Designing an antibody against a TusE/DsrC/DsvC family sulfur relay protein

The target, from Thermanaerosceptrum fracticalcis: MAMARMDREGYLVDWSEWDEEVAQVLARDEGIEHLTEKHWLVISFIRNYYEDFQQIPSLRKICTHTGLNTLEIYRLFPSGPVRGPCRIAGLSSLSGC

The starting antibody Fv, numbered sequentially along each chain: VH: QVQLVQSGAEVKKPGSSVKVSCKASGGTSDLYRISWVRQAPGQGLEWMGGIVLTIGRANYAQKFQGRVTITADESTSTAYMELSSLRSEDTAVYYCARFSYVFRELDFWGQGTLVTVSS VL: DIQMTQSPSSLSASVGDRVTITCRASQSVLFFLNWYQQKPGKAPKLLIYAASSLSSGVPSRFSGSGSGTDFTLTISSLQPEDFATYYCQQNIKKPLTFGQGTKVEIK

Predicted starting complex, target first:
């Protein structure tokens, strides 16, 4: 099992090393024992959006495109509805998390 | 109601270039993305690359890097795919398709454009 | 690149038969797996996205299952309009890659 490198603040160093296992490790550090389909809707959208726009999507865009309301996203990500999934998606404070 | 209409068939000589257009209509999204997929006669589907219409950002499969250029004209909702240095193995039907951001599914496809490369 | 391998490459079946097509990924794609149907001379049509979700207007005889590396498309009772070539496609990472296709032919 290859270990992805994390910085001192717990963010993934190399975006290309991101995979399901890295996401699960980050999720557990965020207090999420197991990533569900609803978690993956949000994480996948953020990754796809960032690949194209080099920006973190707003909470409104996340809700619109995933079909989840803000309350559902808050329940899914304890550390915040954008910051939590942003980090699990392999993005950092330098990307605007 | 989303419709993707492509330009007509083309016959090209080896070494030349072809530019295929794909006009999108009937839907609205500020995340509207078009992918290009080709299919050689009797063969399977091969993703070539794509573009975000609103910002003109393109990406390419490595196999086509350096030979394919994908561009967009947001004002006409049209994407273009240009393939250069054509060879006989580039004979194929070229499709454009709309790309969703959540699951990256290609939910609406153009009718296809046959490009024939022959001497 | 993630390689997608379909099995079988072709099959012959009769109307009313249950048809099963498999797709294997060279590495995990989670549930980011789509299925397309293509008839001769026509563009592909999306059948299933997210491994198991039916696209709008797709009959309920089509179903998808699986996660990770192993996926299945099932047609519960084959109809005359279902004779076509079927493709799986992963979309967890670029380049997007397709299986080589499975041709379903009339017996």

Every structure and outcome here is a computer prediction, and no binding was measured.

What does heavy Ser29→Asp + heavy Asp30→His do to the predicted strength of the complex?

Result: Nothing notable, and the starting design stays. In CDR-H1, position 29 only grazes target His65 with either side chain. His30 gives up the salt bridge from Asp30 to target Lys61 and finds no steady partner, which suggests the bridge is dispensable.

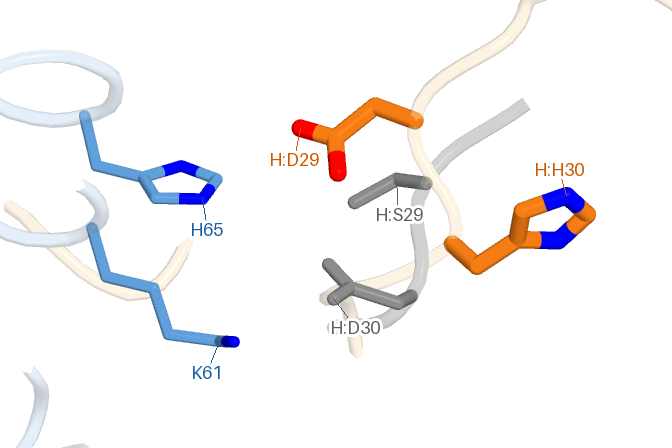
Heavy Ser29→Asp + Asp30→His near target Lys61 and His65, with old side chains gray, new ones orange and target residues blue. Here and below, any dashes link polar atoms that lie close in one sampled model; the text counts only contacts that most of the models share.

Would heavy Tyr101→Gln + light Phe32→Trp be a step backward for this binder?

Result: Yes, predicted binding worsens, and the edits are dropped. Tyr101 in CDR-H3 lies against target Phe45, Asn48, Tyr49, Asp52 and Phe53, while Phe32 in CDR-L1 meets target Trp40 and Ser44. The variant cannot be placed reliably. Polar glutamine may suit the aromatic patch poorly, or tryptophan may be too bulky.

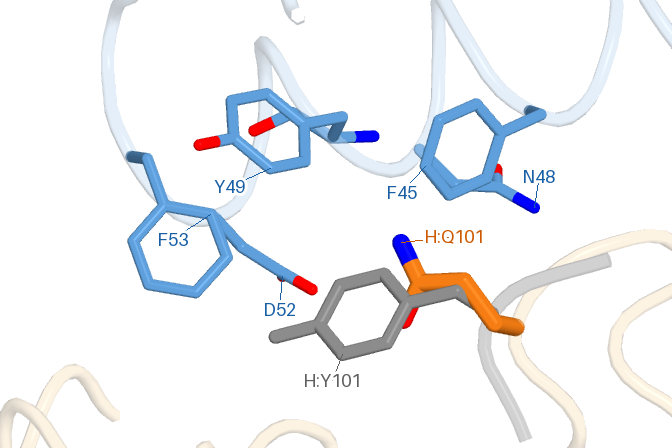
Heavy Tyr101→Gln with target Phe45, Asn48, Tyr49, Asp52 and Phe53.

Predict the direction in which heavy Tyr101→Val + heavy Val102→Leu shifts affinity for the target.

Result: Upward; affinity likely rises, and this becomes the best design so far. Val101 keeps target Phe45, Asn48 and Tyr49 but releases Asp52 and Phe53. Position 102 trades contacts with target Ser44 and His65 for packing against Leu41 and Phe45 and a backbone hydrogen bond to Asn48. Leucine's longer reach onto this nonpolar helix face may help, though the edits cannot be separated.

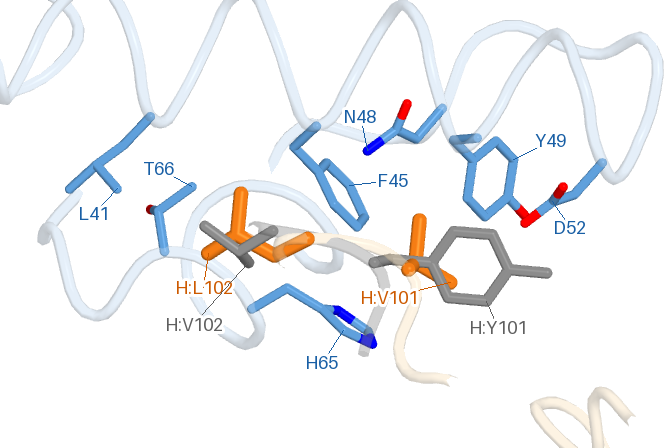
Heavy Tyr101→Val + Val102→Leu with target Leu41, Phe45, Asn48 and Tyr49.

What does heavy Leu102→Tyr + light Leu30→Lys do to the modelled strength of the complex?

Result: Weakens it greatly, so neither edit is kept. No trustworthy pose emerges. Tyrosine may crowd the site at target Leu41 and Phe45. In CDR-L1, lysine could in principle pair with target Glu20, but it replaces a leucine that also covers target Trp40.

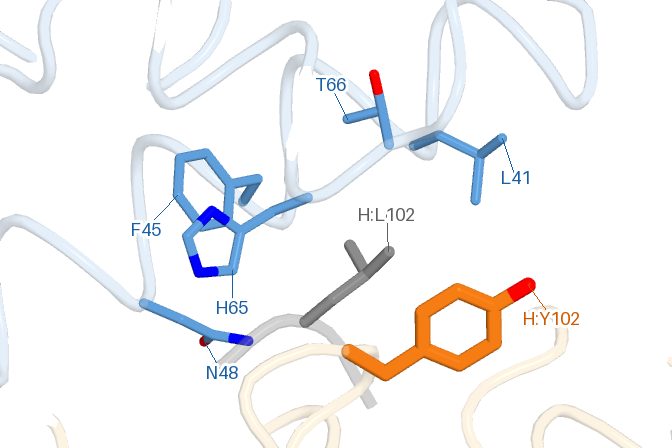
Heavy Leu102→Tyr, laid onto the earlier design's pose, with target Leu41, Phe45 and Asn48.

Would heavy Arg57→Tyr + heavy Leu102→Pro set this binder back?

Result: Yes, predicted binding worsens sharply, and the variant is discarded. Arg57 in CDR-H2 had rested against target Gln54. Proline lacks a backbone NH and restricts the loop, which could disrupt the bond from position 102 to target Asn48. The pose is too uncertain to confirm this.

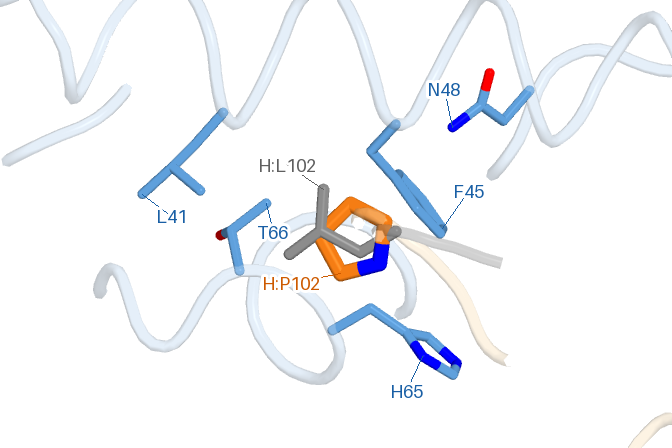
Heavy Leu102→Pro with target Leu41, Phe45 and Asn48.

Which way does heavy Phe99→Tyr + heavy Leu102→Phe shift predicted affinity?

Result: Steeply downward, so the best design so far stands. In CDR-H3, Tyr99 hydrogen-bonds to target Asp52, which Phe99 hardly reached. Phe102 retains leucine's contacts and adds target Thr66, while light Phe32 loses target Trp40. The larger ring may nudge the antibody out of register despite the added contacts.

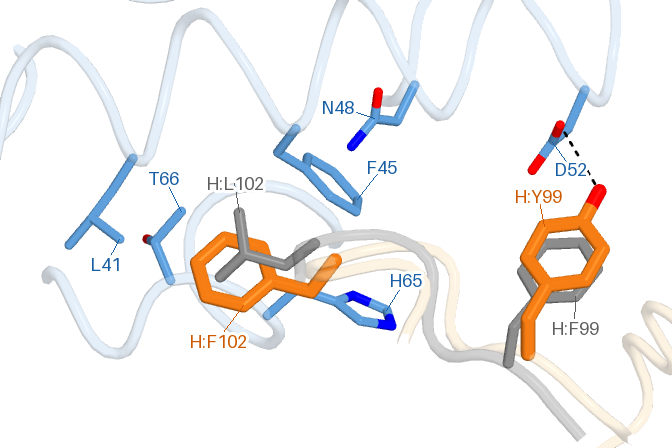
Heavy Phe99→Tyr + Leu102→Phe with target Leu41, Phe45, Asp52 and Thr66.

What does heavy Arg33→Ile + light Ile92→Phe do to the computed strength of the complex?

Result: Strengthens it greatly, giving a new best design so far. In CDR-L3, Ile92 had no steady partner, whereas Phe92 settles against target Trp18 and Trp40. In CDR-H1, Ile33 packs against target Asp52, which Arg33 was by now only brushing. Heavy Leu31 also regains target Phe45, Tyr49 and Phe53. Aromatic packing on the tryptophans is a plausible source of the gain, but either edit may contribute.

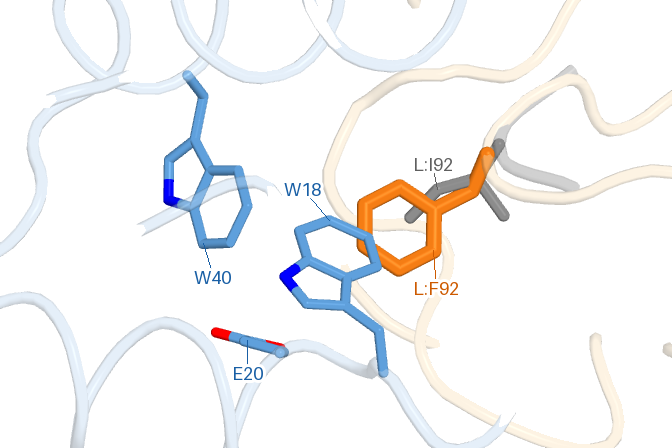
Light Ile92→Phe with target Trp18, Glu20 and Trp40.

Would heavy Arg104→Asn + light Phe31→Ser be a step backward?

Result: Yes, predicted binding worsens badly, and both edits are left behind. Arg104 in CDR-H3 forms salt bridges with target Glu51 and Asp52; neutral Asn104 lies against target His65 instead. In CDR-L1, Phe31 covers target Glu37, Trp40 and Leu41, while small Ser31 just skims Leu41. Both lost charge pairing and lost packing could matter.

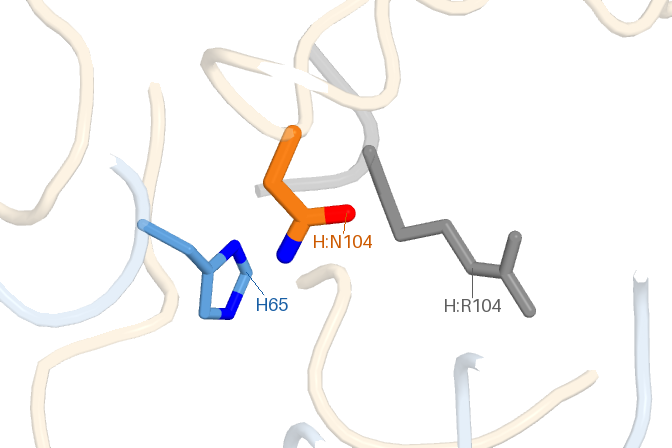
Heavy Arg104→Asn with target His65, the old binder laid onto the new pose.

Predict how heavy Ile33→Asn + heavy Leu102→Phe shifts affinity for the target.

Result: Downward; affinity likely drops a long way, and the edits are not kept. Asn33 swaps packing against target Asp52 for a hydrogen bond, and Phe102 again reaches target Thr66. These contacts do not explain the loss, though Phe102 recurring makes it a suspect.

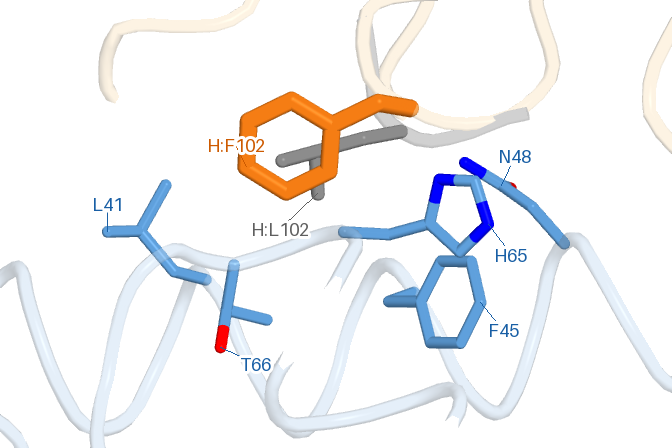
Heavy Leu102→Phe with target Leu41, Phe45, Asn48 and Thr66.

What does heavy Val101→Phe + light Asn91→Thr do to the predicted strength of the complex?

Result: Nothing notable, so the best design so far remains. Phe101 keeps valine's packing and adds target Asp52, but the backbone bonds from heavy 101 and 102 to target Asn48 disappear. Gains and losses may cancel. Light 91, in CDR-L3, makes no steady contact either way.

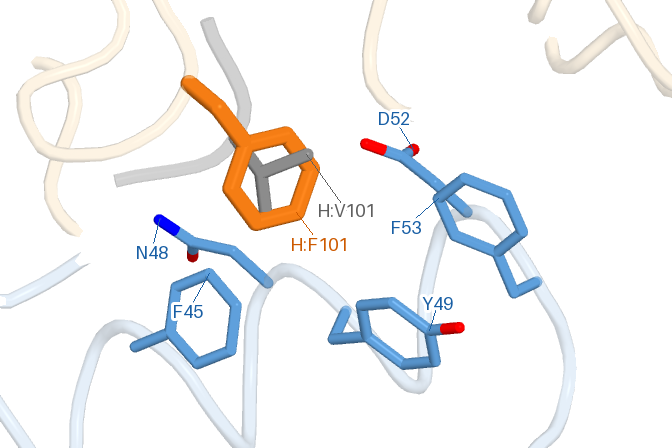
Heavy Val101→Phe with target Phe45, Asn48, Tyr49 and Asp52.

Would heavy Phe103→Leu + light Phe92→Asn be a step backward for this binder?

Result: Yes, modelled binding is far weaker, and the variant is set aside. Leu103 in CDR-H3 scarcely reaches target Leu41, where phenylalanine had packed. Asn92 loses target Trp18 and Trp40, and neighboring light Lys93 loses its hydrogen bond to the Trp18 backbone. The smaller side chains probably leave nonpolar surface uncovered.

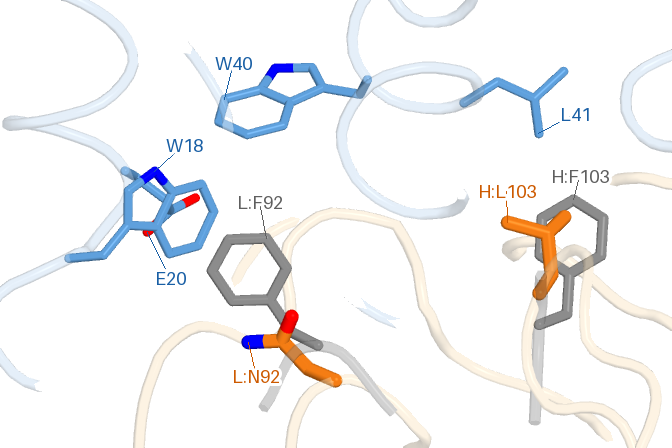
Heavy Phe103→Leu + light Phe92→Asn with target Trp18, Trp40 and Leu41.

In which direction does heavy Leu102→Phe + light Leu30→Glu shift affinity?

Result: Downward; affinity likely drops, and neither edit stays. Phe102 adds target Thr66 as before. Glu30 still lies against target Glu20 and Trp40, but puts a negative charge beside Glu20. Repulsion may contribute, although Phe102 could account for the loss.

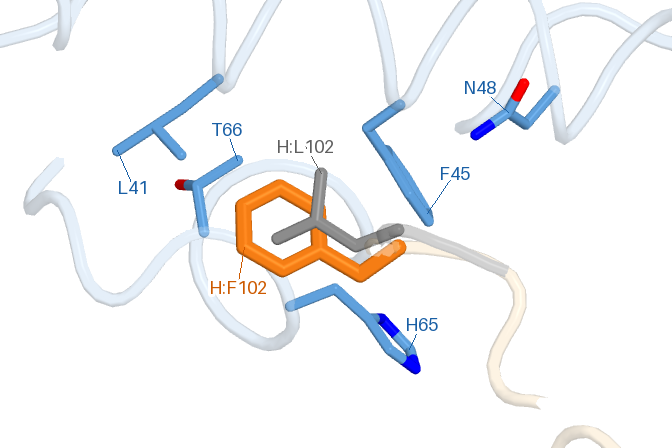
Heavy Leu102→Phe with target Leu41, Phe45, His65 and Thr66.

What does light Phe31→Tyr + light Phe92→Trp do to the computed strength of the complex?

Result: Weakens it, so both phenylalanines remain. Tyr31 hydrogen-bonds to the backbone of target Glu37 and Leu41 but stops packing against Leu41. Trp92 meets the same target tryptophans as Phe92. Burying polar groups may cost more than the new bonds repay, though the contacts give no clear answer.

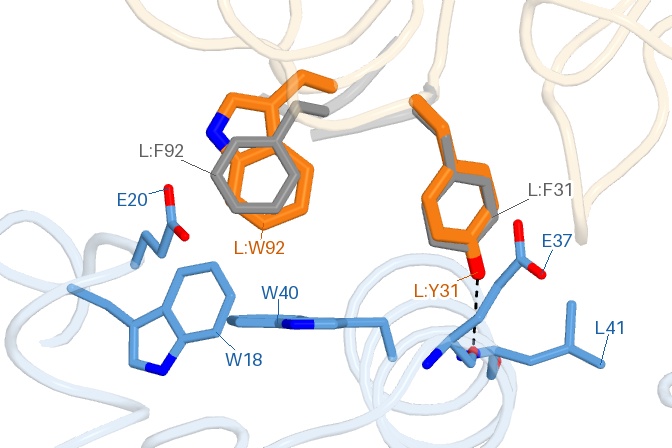
Light Phe31→Tyr + Phe92→Trp with target Trp18, Glu37, Trp40 and Leu41.

Would heavy Leu102→Met + light Phe31→Ser set this binder back?

Result: Yes, predicted binding worsens sharply, and the edits are dropped. Met102 keeps leucine's contacts and extends to target His65 and Thr66, while Ser31 gives up the ring's packing and only grazes target Glu37. Both Ser31 variants fare badly, suggesting that the ring matters.

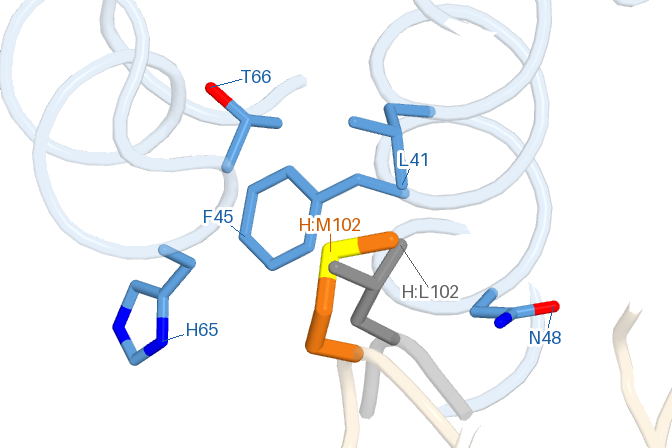
Heavy Leu102→Met with target Leu41, Phe45, His65 and Thr66.

Predict the direction in which heavy Leu102→Phe + light Leu30→Met shifts affinity.

Result: Downward; affinity likely falls steeply, and the best design so far is unchanged. Phe102 still meets target Leu41 and Phe45 but lacks the backbone bond to Asn48. Met30 keeps target Glu20 and Trp40. Phe102 variants lose with or without that bond, so the ring's shape is the likelier common problem.

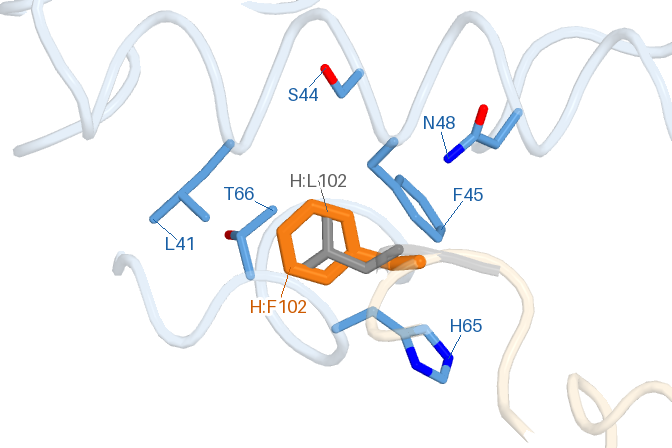
Heavy Leu102→Phe with target Leu41, Ser44, Phe45 and Asn48.

What does light Leu30→Ile + light Asn91→Gly do to the predicted strength of the complex?

Result: Strengthens it, and both edits are kept. Ile30 retains target Glu20 and Trp40, Gly91 comes just within reach of target Asn48, and light Phe31 loses target Trp40. The contacts do not explain the gain; the light loops may simply settle more comfortably.

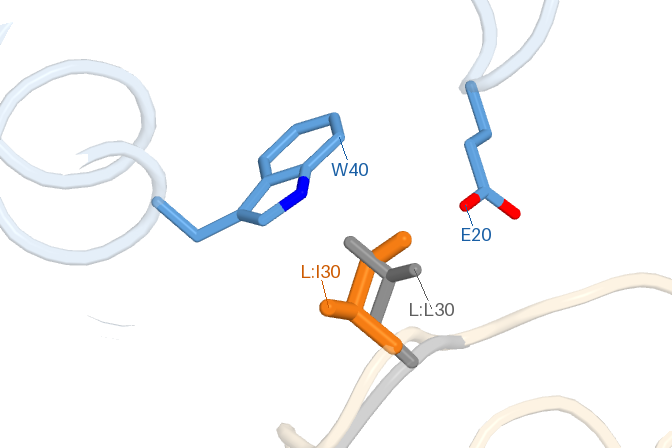
Light Leu30→Ile with target Glu20 and Trp40.

That variant is the best overall and is predicted, with a confidently modelled interface, to bind far better than the start. It carries heavy Arg33→Ile + Tyr101→Val + Val102→Leu and light Leu30→Ile + Asn91→Gly + Ile92→Phe.

The final sequence: VH: QVQLVQSGAEVKKPGSSVKVSCKASGGTSDLYIISWVRQAPGQGLEWMGGIVLTIGRANYAQKFQGRVTITADESTSTAYMELSSLRSEDTAVYYCARFSVLFRELDFWGQGTLVTVSS VL: DIQMTQSPSSLSASVGDRVTITCRASQSVIFFLNWYQQKPGKAPKLLIYAASSLSSGVPSRFSGSGSGTDFTLTISSLQPEDFATYYCQQGFKKPLTFGQGTKVEIK

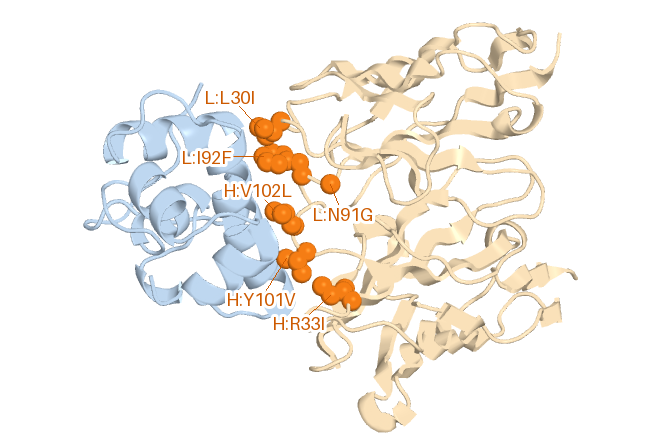
The final complex, with the target pale blue, the binder pale orange and side chains that differ from the start as orange spheres.

Because edits always came in pairs, preferences at single positions are inferences. On the target's helical face around Leu41, Phe45, Tyr49 and Phe53, the predictions favor nonpolar side chains: leucine at heavy 31, valine or phenylalanine at heavy 101, leucine at heavy 102 and phenylalanine at heavy 103, with the CDR-H3 backbone bonding to target Asn48. Around target Trp18, Trp40 and Leu41, they favor phenylalanines at light 31, 32 and 92, isoleucine at light 30 and glycine at light 91. Acidic target Glu51 and Asp52 suit positive partners at heavy 104 and light 94, with isoleucine alongside at heavy 33.

The predictions argue against replacing heavy Leu102 with an aromatic residue, methionine or proline, putting a charge at light 30, or trading the contacting phenylalanines for small polar residues or larger rings. Extra contacts and hydrogen bonds alone do not reliably raise predicted affinity for this target.